# Shaping a minibinder for a Mycobacteriales DNA-binding protein

The target was a DNA-binding protein from Mycobacteriales, possibly just one domain of it, and the binder was an 80-residue miniprotein.

Target sequence: MSVSTELEQLLRDRFEISPDDFVNALRYLPASRPWAASLTEAEARLLDDADFAEDRDAFIAAGTEIAGHTAHLAVTAFTADEVASGLNISASRVRQKRLAGELWAIPDGQTWLFPILQFETGDNGGPTCQVRGLDQVLNALPGDLHPVAVAGFLRTPQPDLVHGRPMTPIEWLRTGGDVDQAVAAASAVDWYAT

Starting design: MKEKIDELVDKQYEKFSKNPNVDKEELKEIFDKAKKQLYQLAEKLSDDDDDDDDDNILRLIKAKFKQYLFYMIKPLIYLQ

Modelled complex:
């Protein structure tokens, strides 16, 4: 199996993306470094130079996973126009909600993409509404949180969101769970805060 | 500074260890490695910079720990 064919298969199997999707994501994805949000450039370089020699392969593997999952979020996301049309709101209103932290968006060059996870979708695959209460949950997350971490939080069963079993925030909200409890789980991400 | 690092790391370990999807022994090993790296960083910052106070050093330690959480811990919990 050629390296090119193996790369294509791995990207499809692990991240559900094509090589073109991966290249496009790498070309346009922001370099988001939540740990560096309040650091000077010199301080950020100091931390980058800290000794992680024994963990180098693990960091490379983690960075590759993060890049692939970020690409998947981007390639499956909706445009602002699709969100405006699907939610029956103006494009200006979509922008207002994004700036308020009520709609989750990731930058794509000069525009914004809105990951599908946050929406209920219709038969045509387009968004119909945002998941109930998710605007409040998203607003409670740190503004500098990496998109993969946002997705990870929303997809991971939370110990404090229990109805028969631990539920993900998305499951909790979709099944009528108390929004304030999901907001509290989002606020308890002090490992994302300073 | 070691006590402050221990408090920081142990608090986060407690939170992550409540997740039923996490192997606690593997998690503990990774958090112990994080402590050792943070101790090394704290010593380096104290030795190399006369003007740093403990609050500034702790701020940088928290940033480094946040980086470690992002690369080493979150994949165990959020990525399959």
């Amino acid at each position: 199996m050629s390296v090119s064919t193996e790369l294509e298969q791995l990207l499809r199997d692990r991240f559900e993306i094509s090589p073109d999707d991966f290249v496009n994501a790498l070309r346009y994805l922001p370099a988001s470094r939540p740990w560096a949000a309040s650091l000077t450039e010199a301080e950020a370089r100091l931390l980058d130079d800290a000794d992680f020699a024994e963990d180098r392969d693990a960091f490379i593997a983690a960075g590759t996973e993060i890049a692939g999952h970020t690409a998947h979020l981007a390639v499956t996301a909706f445009t602002a126009d699709e969100v405006a049309s699907g939610l029956n709101i103006s494009a200006s209103r979509v922008r207002q909600k994004r700036l308020a932290g009520e709609l989750w968006a990731i930058p794509d060059g000069q525009t914004w993409l809105f990951p599908i996870l946050q929406f209920e979708t219709g038969d045509n695959g387009g968004p119909t509404c945002q998941v109930r209460g998710l605007d409040q949950v998203l607003n409670a997350l740190p503004g500098d949180l990496h998109p993969v971490a946002v997705a990870g939080f929303l997809r991971t069963p939370q110990p404090d969101l229990v109805h028969g079993r631990p539920m993900t925030p998305i499951e909790w909200l979709r099944t009528g769970g108390d929004v304030d409890q999901a907001v509290a789980a989002a606020s308890a991400v002090d490992w994302y805060a300073t | 500074m070691k006590e402050k690092i221990d408090e920081l790391v142990d608090k986060q370990y407690e939170k992550f260890s409540k997740n039923p999807n996490v192997d606690k022994e593997e998690l503990k090993e990774i958090f112990d490695k994080a402590k050792k790296q943070l101790y090394q960083l704290a010593e380096k910052l104290s030795d190399d910079d006369d003007d740093d106070d403990d609050d500034n050093i702790l701020r940088l330690i928290k940033a480094k720990f946040k980086q470690y959480l992002f690369y080493m811990i979150k994949p165990l919990i959020y990525l399959q």

The binder made most of its contacts through helix 3, where Phe70 and Tyr71 lay against the target's Trp35 and Ile66, and Arg59 formed a salt bridge with the target's Glu43. Helix 1 reached the target's Asp190 and Trp191, while helix 2 met its Phe52 and Asp55.

All structures and outcomes here are computed predictions, untested in the lab. Each variant was built on, and compared with, the best design so far, called the parent. Mutated residues always belong to the binder, and the residues they contact belong to the target.

## 1. Leu79 to Trp

Leu79, in the binder's tail, rested against the target's His69. With Trp there, predicted affinity held steady. The larger ring also reached Ile66 and Val148, but this brought no evident benefit, and Leu stayed.

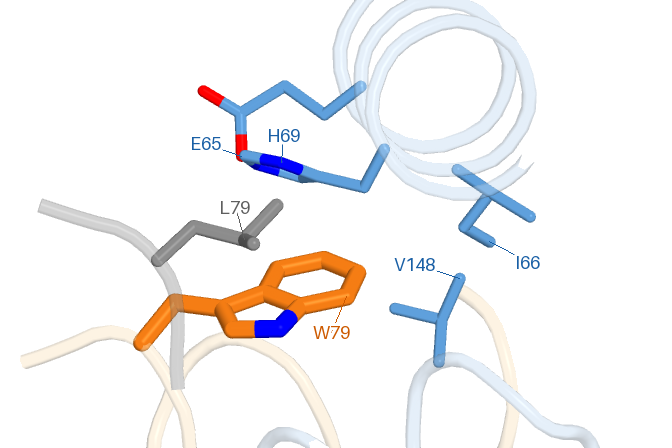
Leu79 to Trp near the target's Glu65, Ile66, His69 and Val148, with the old side chain gray, the new one orange and target residues blue. Dashes in these pictures mark polar contacts in a single prediction; some don't hold up in repeat predictions, and the text doesn't count them.

## 2. Gln12 to Lys, Gln37 to Met

Gln12 in helix 1 touched the target's Trp191, while Gln37 in helix 2 lay against Phe52 and hydrogen-bonded to Asp55. The variant scored level with the parent and was set aside. Lys12 formed a salt bridge with Asp190, and Met37 kept only the Phe52 contact. The binder's Lys33 paired with Asp55, perhaps offsetting the lost bond.

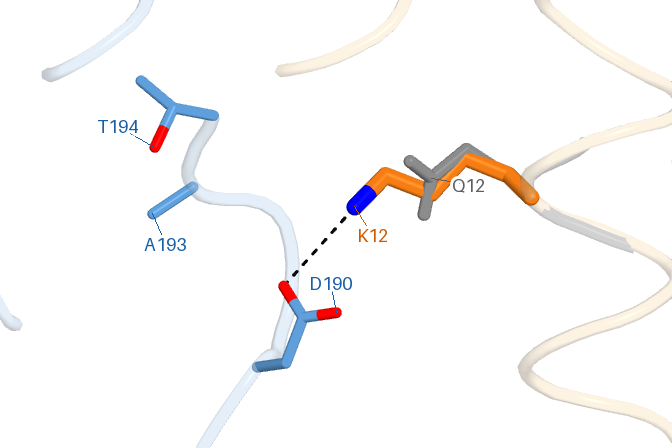
Gln12 to Lys near the target's Asp190, Ala193 and Thr194, with the old binder superimposed on the new pose.

## 3. Asn19 to Tyr

Asn19, in the loop after helix 1, only grazed the target's Thr156 and Pro157. Predicted affinity rose sharply, and this variant became the parent. Tyr19 lay against Thr156 and Pro159 and hydrogen-bonded to Gln158, while the binder's Pro20 settled onto Pro157. Aromatic rings pair well with proline, so Tyr probably gave this target loop a surface that Asn was too small to offer.

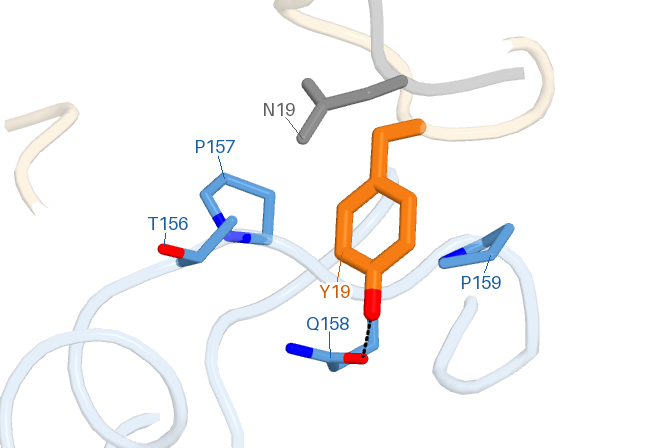
Asn19 to Tyr beside the target's Thr156, Pro157, Gln158 and Pro159.

## 4. Lys62 to Ala

Lys62 in helix 3 leaned on the target's terminal Thr194. Shortening it was expected to hurt, so Lys stayed. Ala62 merely brushed Ala193. Lost packing or lost positive charge near the target's acidic end could be responsible, though the contacts alone did not settle which.

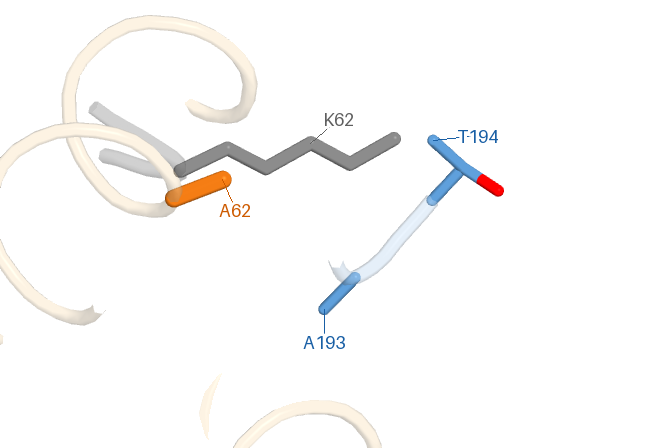
Lys62 to Ala near the target's Ala193 and Thr194.

## 5. Gln12 to Lys, Tyr19 to Ile

Gln12 now skimmed the target's Asp190, and Tyr19 engaged Thr156, Gln158 and Pro159. The pair scored below the parent and was dropped. Lys12 gained a salt bridge and a backbone hydrogen bond with Asp190, but Ile19 hardly reached Thr156, and the binder's Lys18 left Pro159. Since Lys12 had been tolerated in variant 2, losing the aromatic ring was the likelier cause.

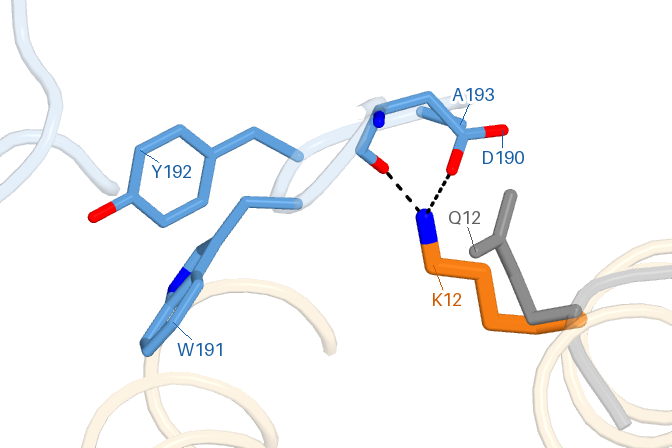
Gln12 to Lys near the target's Asp190, Trp191, Tyr192 and Ala193.

## 6. Leu41 to Phe

Leu41 in helix 2 made glancing contact with the target's Leu47 and Ala50. Predicted affinity was essentially unchanged, and Leu was retained. Phe41 fitted more closely against both, so extra hydrophobic bulk seemed tolerated here but unnecessary.

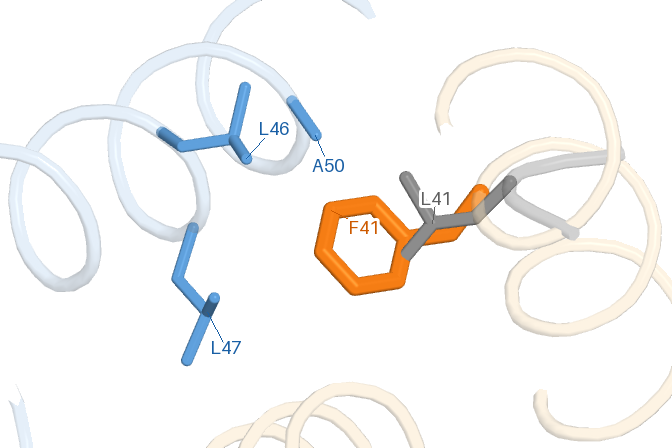
Leu41 to Phe facing the target's Leu46, Leu47 and Ala50.

## 7. Gln37 to Arg, Leu60 to Glu, Lys62 to Leu

Gln37 touched the target's Phe52 and hydrogen-bonded to Glu54 and Asp55. In helix 3, Leu60 lay against Glu43 and Lys62 against Thr194. This variant was far inferior by the score and was discarded. Its placement on the target was too uncertain to read contacts from. Glu60 might have been repelled by Glu43, but no mutation could be singled out.

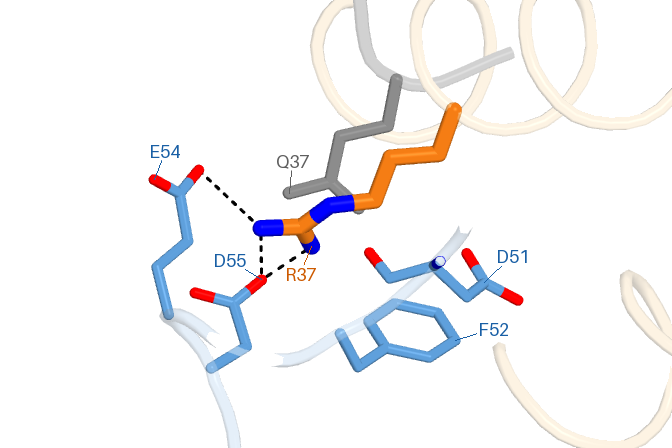
Gln37 to Arg with the target's Asp51, Phe52, Glu54 and Asp55.

## 8. Leu8 to Tyr, Gln12 to Met, Leu79 to Lys

Leu8 in helix 1 touched the target's Thr194, Gln12 skimmed Asp190, and Leu79 had no consistent partner in this parent. The variant scored about the same and was not kept. Tyr8, Met12 and Lys79 only brushed Thr194, Trp191 and Thr156, respectively. The binder's Gln80 gained contacts with His69 and Arg155 while its Lys18 and Lys62 lost theirs, possibly an even trade.

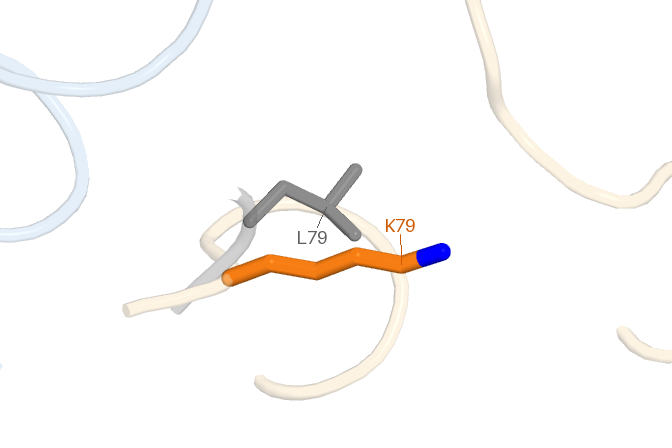
Leu79 to Lys, with no target residue close enough to be drawn.

## 9. Lys18 to Tyr, Pro20 to Val, Asn56 to Lys

Lys18, at the end of helix 1, met the target's Pro159, and Pro20 nestled among Pro157, Pro159 and Pro166. Asn56 in helix 3 grazed Glu43. Predicted affinity fell steeply, and the parent stood. No reliable binding arrangement emerged. Removing the rigid proline may have loosened the loop carrying Tyr19, although the other mutations could also have contributed.

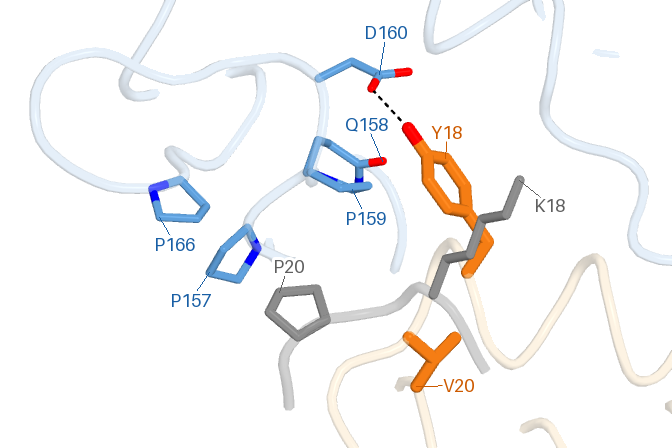
Lys18 to Tyr and Pro20 to Val with the target's Pro157, Gln158, Pro159, Asp160 and Pro166.

## 10. Phe16 to Glu, Gln40 to His, Ala63 to His

Phe16 in helix 1 lay against the target's Trp191, Gln40 in helix 2 against Phe52, and Ala63 in helix 3 against Leu39. Together the mutations were expected to enhance affinity, and all three were carried forward.

His63 kept Leu39 and added hydrogen bonds to Ser38 and the Trp35 backbone. His40 covered Ala50 and Phe52, and the binder's Gln37 bonded to the backbone of both. These gains plausibly outweighed Glu16 having no stable partner and Tyr19 losing its hydrogen bond, but the credit belonged to the set.

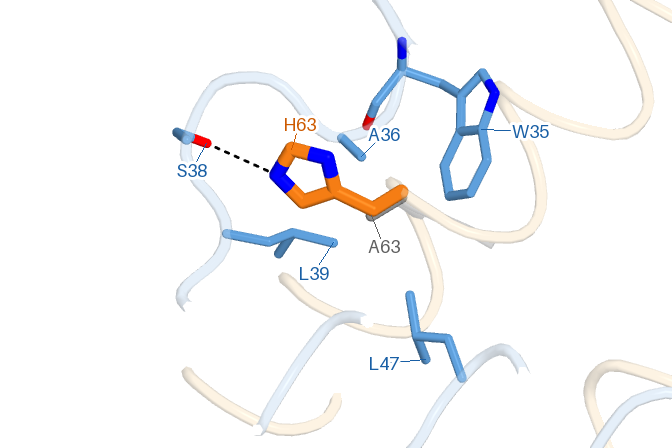
Ala63 to His among the target's Trp35, Ala36, Ser38, Leu39 and Leu47.

## 11. Pro20 to Met, Lys64 to Phe, Tyr78 to Ile

Pro20 touched the target's Pro157 and Pro166. In helix 3, Lys64 engaged Leu47 and formed a salt bridge with Asp51, while Tyr78 spanned Ala149, Gly152, Phe153, Thr156 and Trp191. The variant scored far below the parent and was dropped.

The binder shifted on the target. Met20 kept only Pro166, Ile78 kept only Gly152, and Phe64 met Leu47 and Phe52 but could not replace Lys64's polar bonds. Weakening several separate patches at once probably explained the size of the loss.

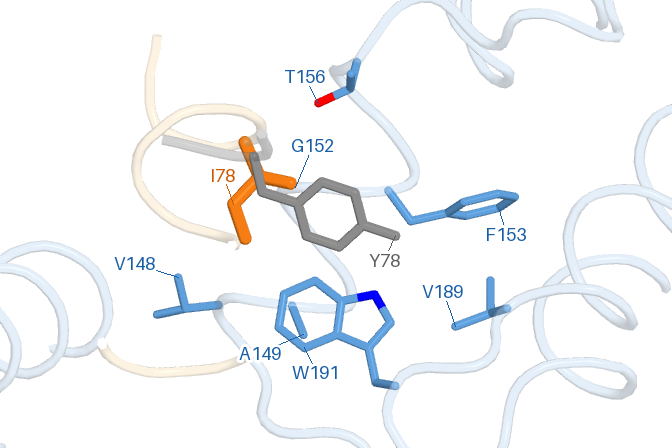
Tyr78 to Ile near the target's Val148, Ala149, Gly152, Phe153, Thr156, Val189 and Trp191.

## 12. His63 to Pro, Gln67 to Pro, Tyr78 to Phe

His63 bonded to the target's Trp35 and Ser38 and touched Leu39, Gln67 lay against Trp35 and Phe59, and Tyr78 covered the patch around Phe153. These changes were expected to reduce affinity and were not adopted. Phe78 preserved Tyr's contacts, whereas Pro63 touched only Trp35 and Pro67 only Pro34. Proline lacks the backbone NH a helix needs, making the two prolines the likelier problem.

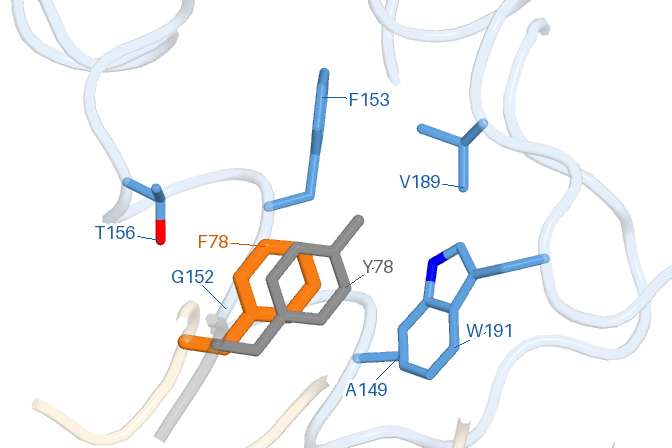
Tyr78 to Phe against the target's Ala149, Gly152, Phe153, Thr156, Val189 and Trp191.

## 13. Lys44 to Tyr, Tyr68 to His, Leu69 to Tyr

Lys44 in helix 2 touched the target's Ala50. In helix 3, Tyr68 lay against Phe59 and hydrogen-bonded to Asp55, and Leu69 grazed Trp191. Predicted affinity fell, leaving the parent in place.

Tyr44 added Leu46, while His68 lost Asp55 and hardly met Phe59. Tyr69 pressed against Trp191, but the binder's Lys74 and Tyr78 lost that residue, suggesting that the new ring disturbed the existing fit.

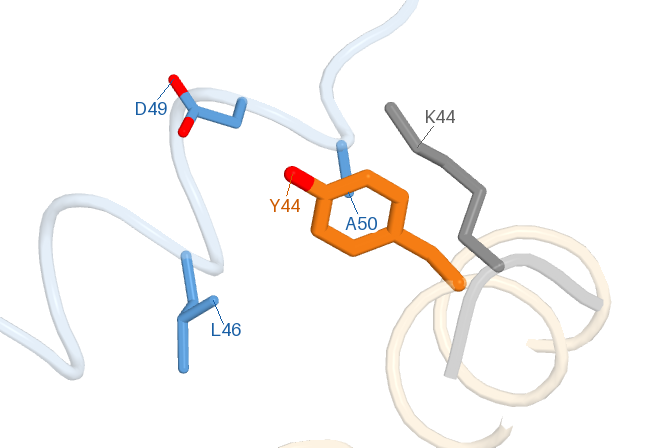
Lys44 to Tyr near the target's Leu46, Asp49 and Ala50.

## 14. His40 to Ile

His40 covered the target's Ala50 and Phe52. Ile made no appreciable difference to the score, so His remained. Ile40 kept only Phe52, and the binder's Lys33 gained a salt bridge with Asp55. The position apparently did not require a ring.

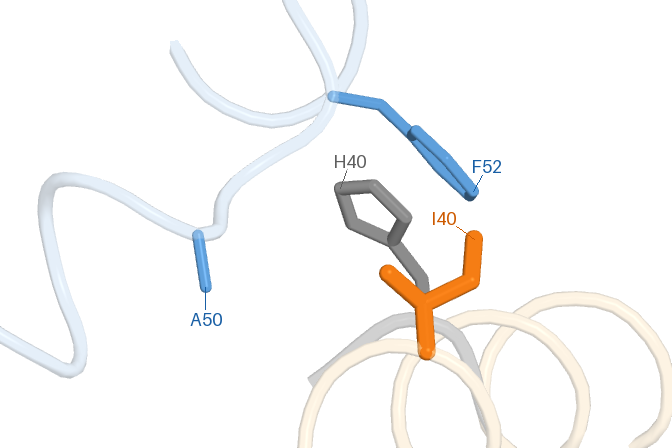
His40 to Ile beside the target's Ala50 and Phe52.

## 15. His63 to Tyr, Tyr68 to His

His63 engaged the target's Trp35, Ser38 and Leu39, while Tyr68 met Asp55 and Phe59. The pair was superior by the score and became the parent.

Tyr63 lay against Trp35 and Leu39, and His68 kept Phe59 but gave up Asp55. The binder's His40, Phe70 and Tyr71 also gained hydrogen bonds. A larger aromatic ring plausibly suited the hydrophobic Trp35 and Leu39 surface. His68 had also appeared in the inferior variant 13, which hinted that Tyr63 mattered more, though neither was tried alone.

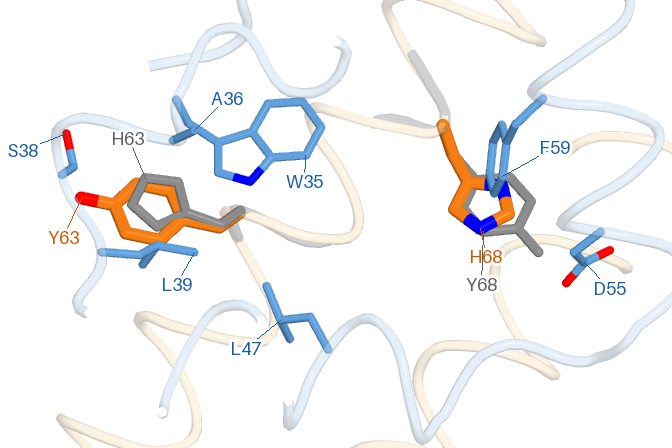
His63 to Tyr and Tyr68 to His with the target's Trp35, Ala36, Ser38, Leu39, Leu47, Asp55 and Phe59.

## 16. Gln37 to Trp, Leu60 to Phe, Lys66 to Phe

Gln37 hydrogen-bonded to the target's backbone at Ala50 and Phe52. Leu60 touched Glu43, and Lys66 in helix 3 lay along Trp35. The trio was expected to hurt badly and was discarded.

Trp37 traded its backbone bonds for contact with Glu54, Phe60 added Leu39 and Leu47, and Phe66 added Trp191. The binder moved, and its Gln12 and His40 lost hydrogen bonds. The combined bulk may have pushed it out of its earlier fit.

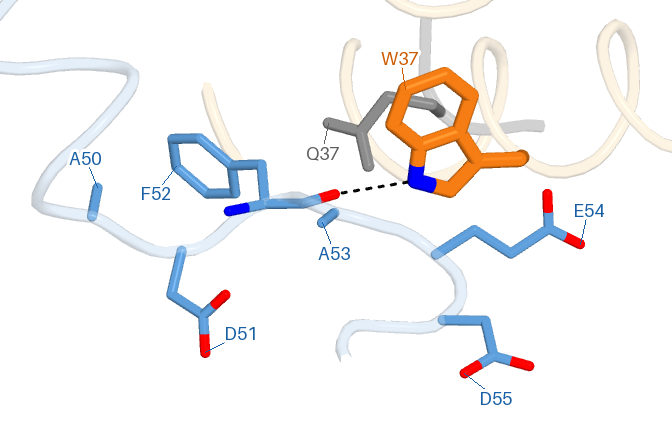
Gln37 to Trp along the target's Ala50, Asp51, Phe52, Ala53, Glu54 and Asp55.

## 17. Lys74 to Met

Lys74 in helix 3 lay against the target's Asp190 and Trp191, forming a salt bridge with the former. Predicted affinity rose, and Met was kept. Met74 gave up the salt bridge and settled against Ala149 and Trp191, while the binder's Lys15, Glu16 and Tyr19 gained contacts. An uncharged side chain probably suited this hydrophobic spot better, since burying lysine's charge is costly.

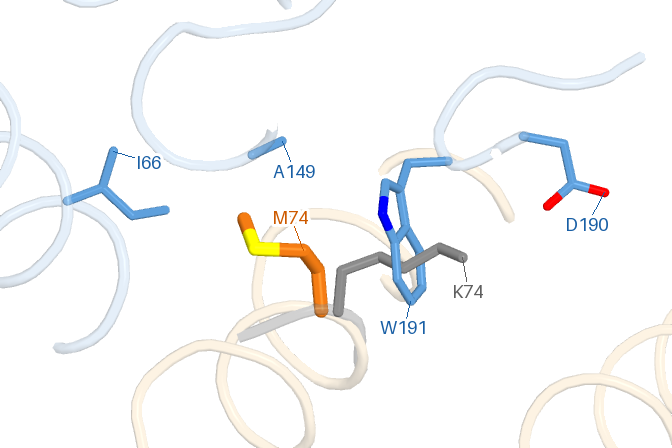
Lys74 to Met among the target's Ile66, Ala149, Asp190 and Trp191.

## What the target wants from a binder

Variant 17 was the best design, scoring far above the start with a confidently predicted interface. It carried Glu16, Tyr19, His40, Tyr63, His68 and Met74.

Final design: MKEKIDELVDKQYEKESKYPNVDKEELKEIFDKAKKQLYHLAEKLSDDDDDDDDDNILRLIKYKFKQHLFYMIMPLIYLQ

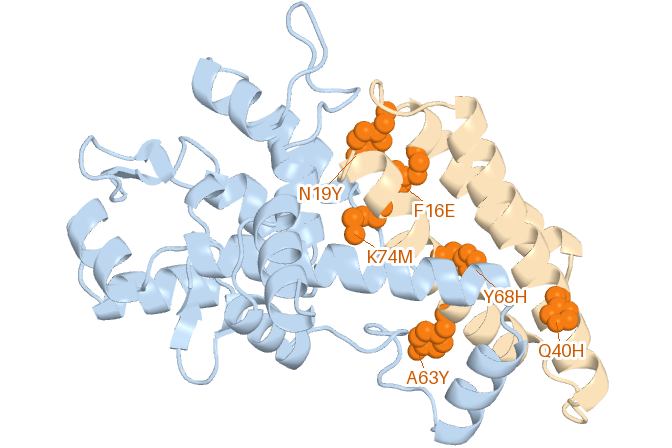
The final complex, with the target pale blue, the binder pale orange and side chains that differ from the start as orange spheres.

The predictions favored a largely aromatic and hydrophobic face on helix 3. The binder's Tyr63, Phe70 and Tyr71 gathered around the target's Trp35, although the last two were never varied. Met74 suited the target's Ala149 and Trp191, and a ring at binder position 78, Tyr or Phe, covered the patch around the target's Phe153.

The other anchor was the binder's Tyr19 against the target's proline-rich loop, probably supported by Pro20. Tyr19 and Met74 were the only gains traced to single mutations. Around the edges, the predictions favored keeping Lys62 and were compatible with polar partners for the target's acids: Arg59 for Glu43, Lys64 for Asp51 and Lys15 for Asp190. Binder positions 12, 40, 41 and 79 appeared tolerant.

The predictions argued against Ala at binder position 62 and, less directly because other mutations came along, against Ile at 19 or 78, replacing Pro20, prolines within helix 3, an acid facing the target's Glu43, and adding several bulky rings at once.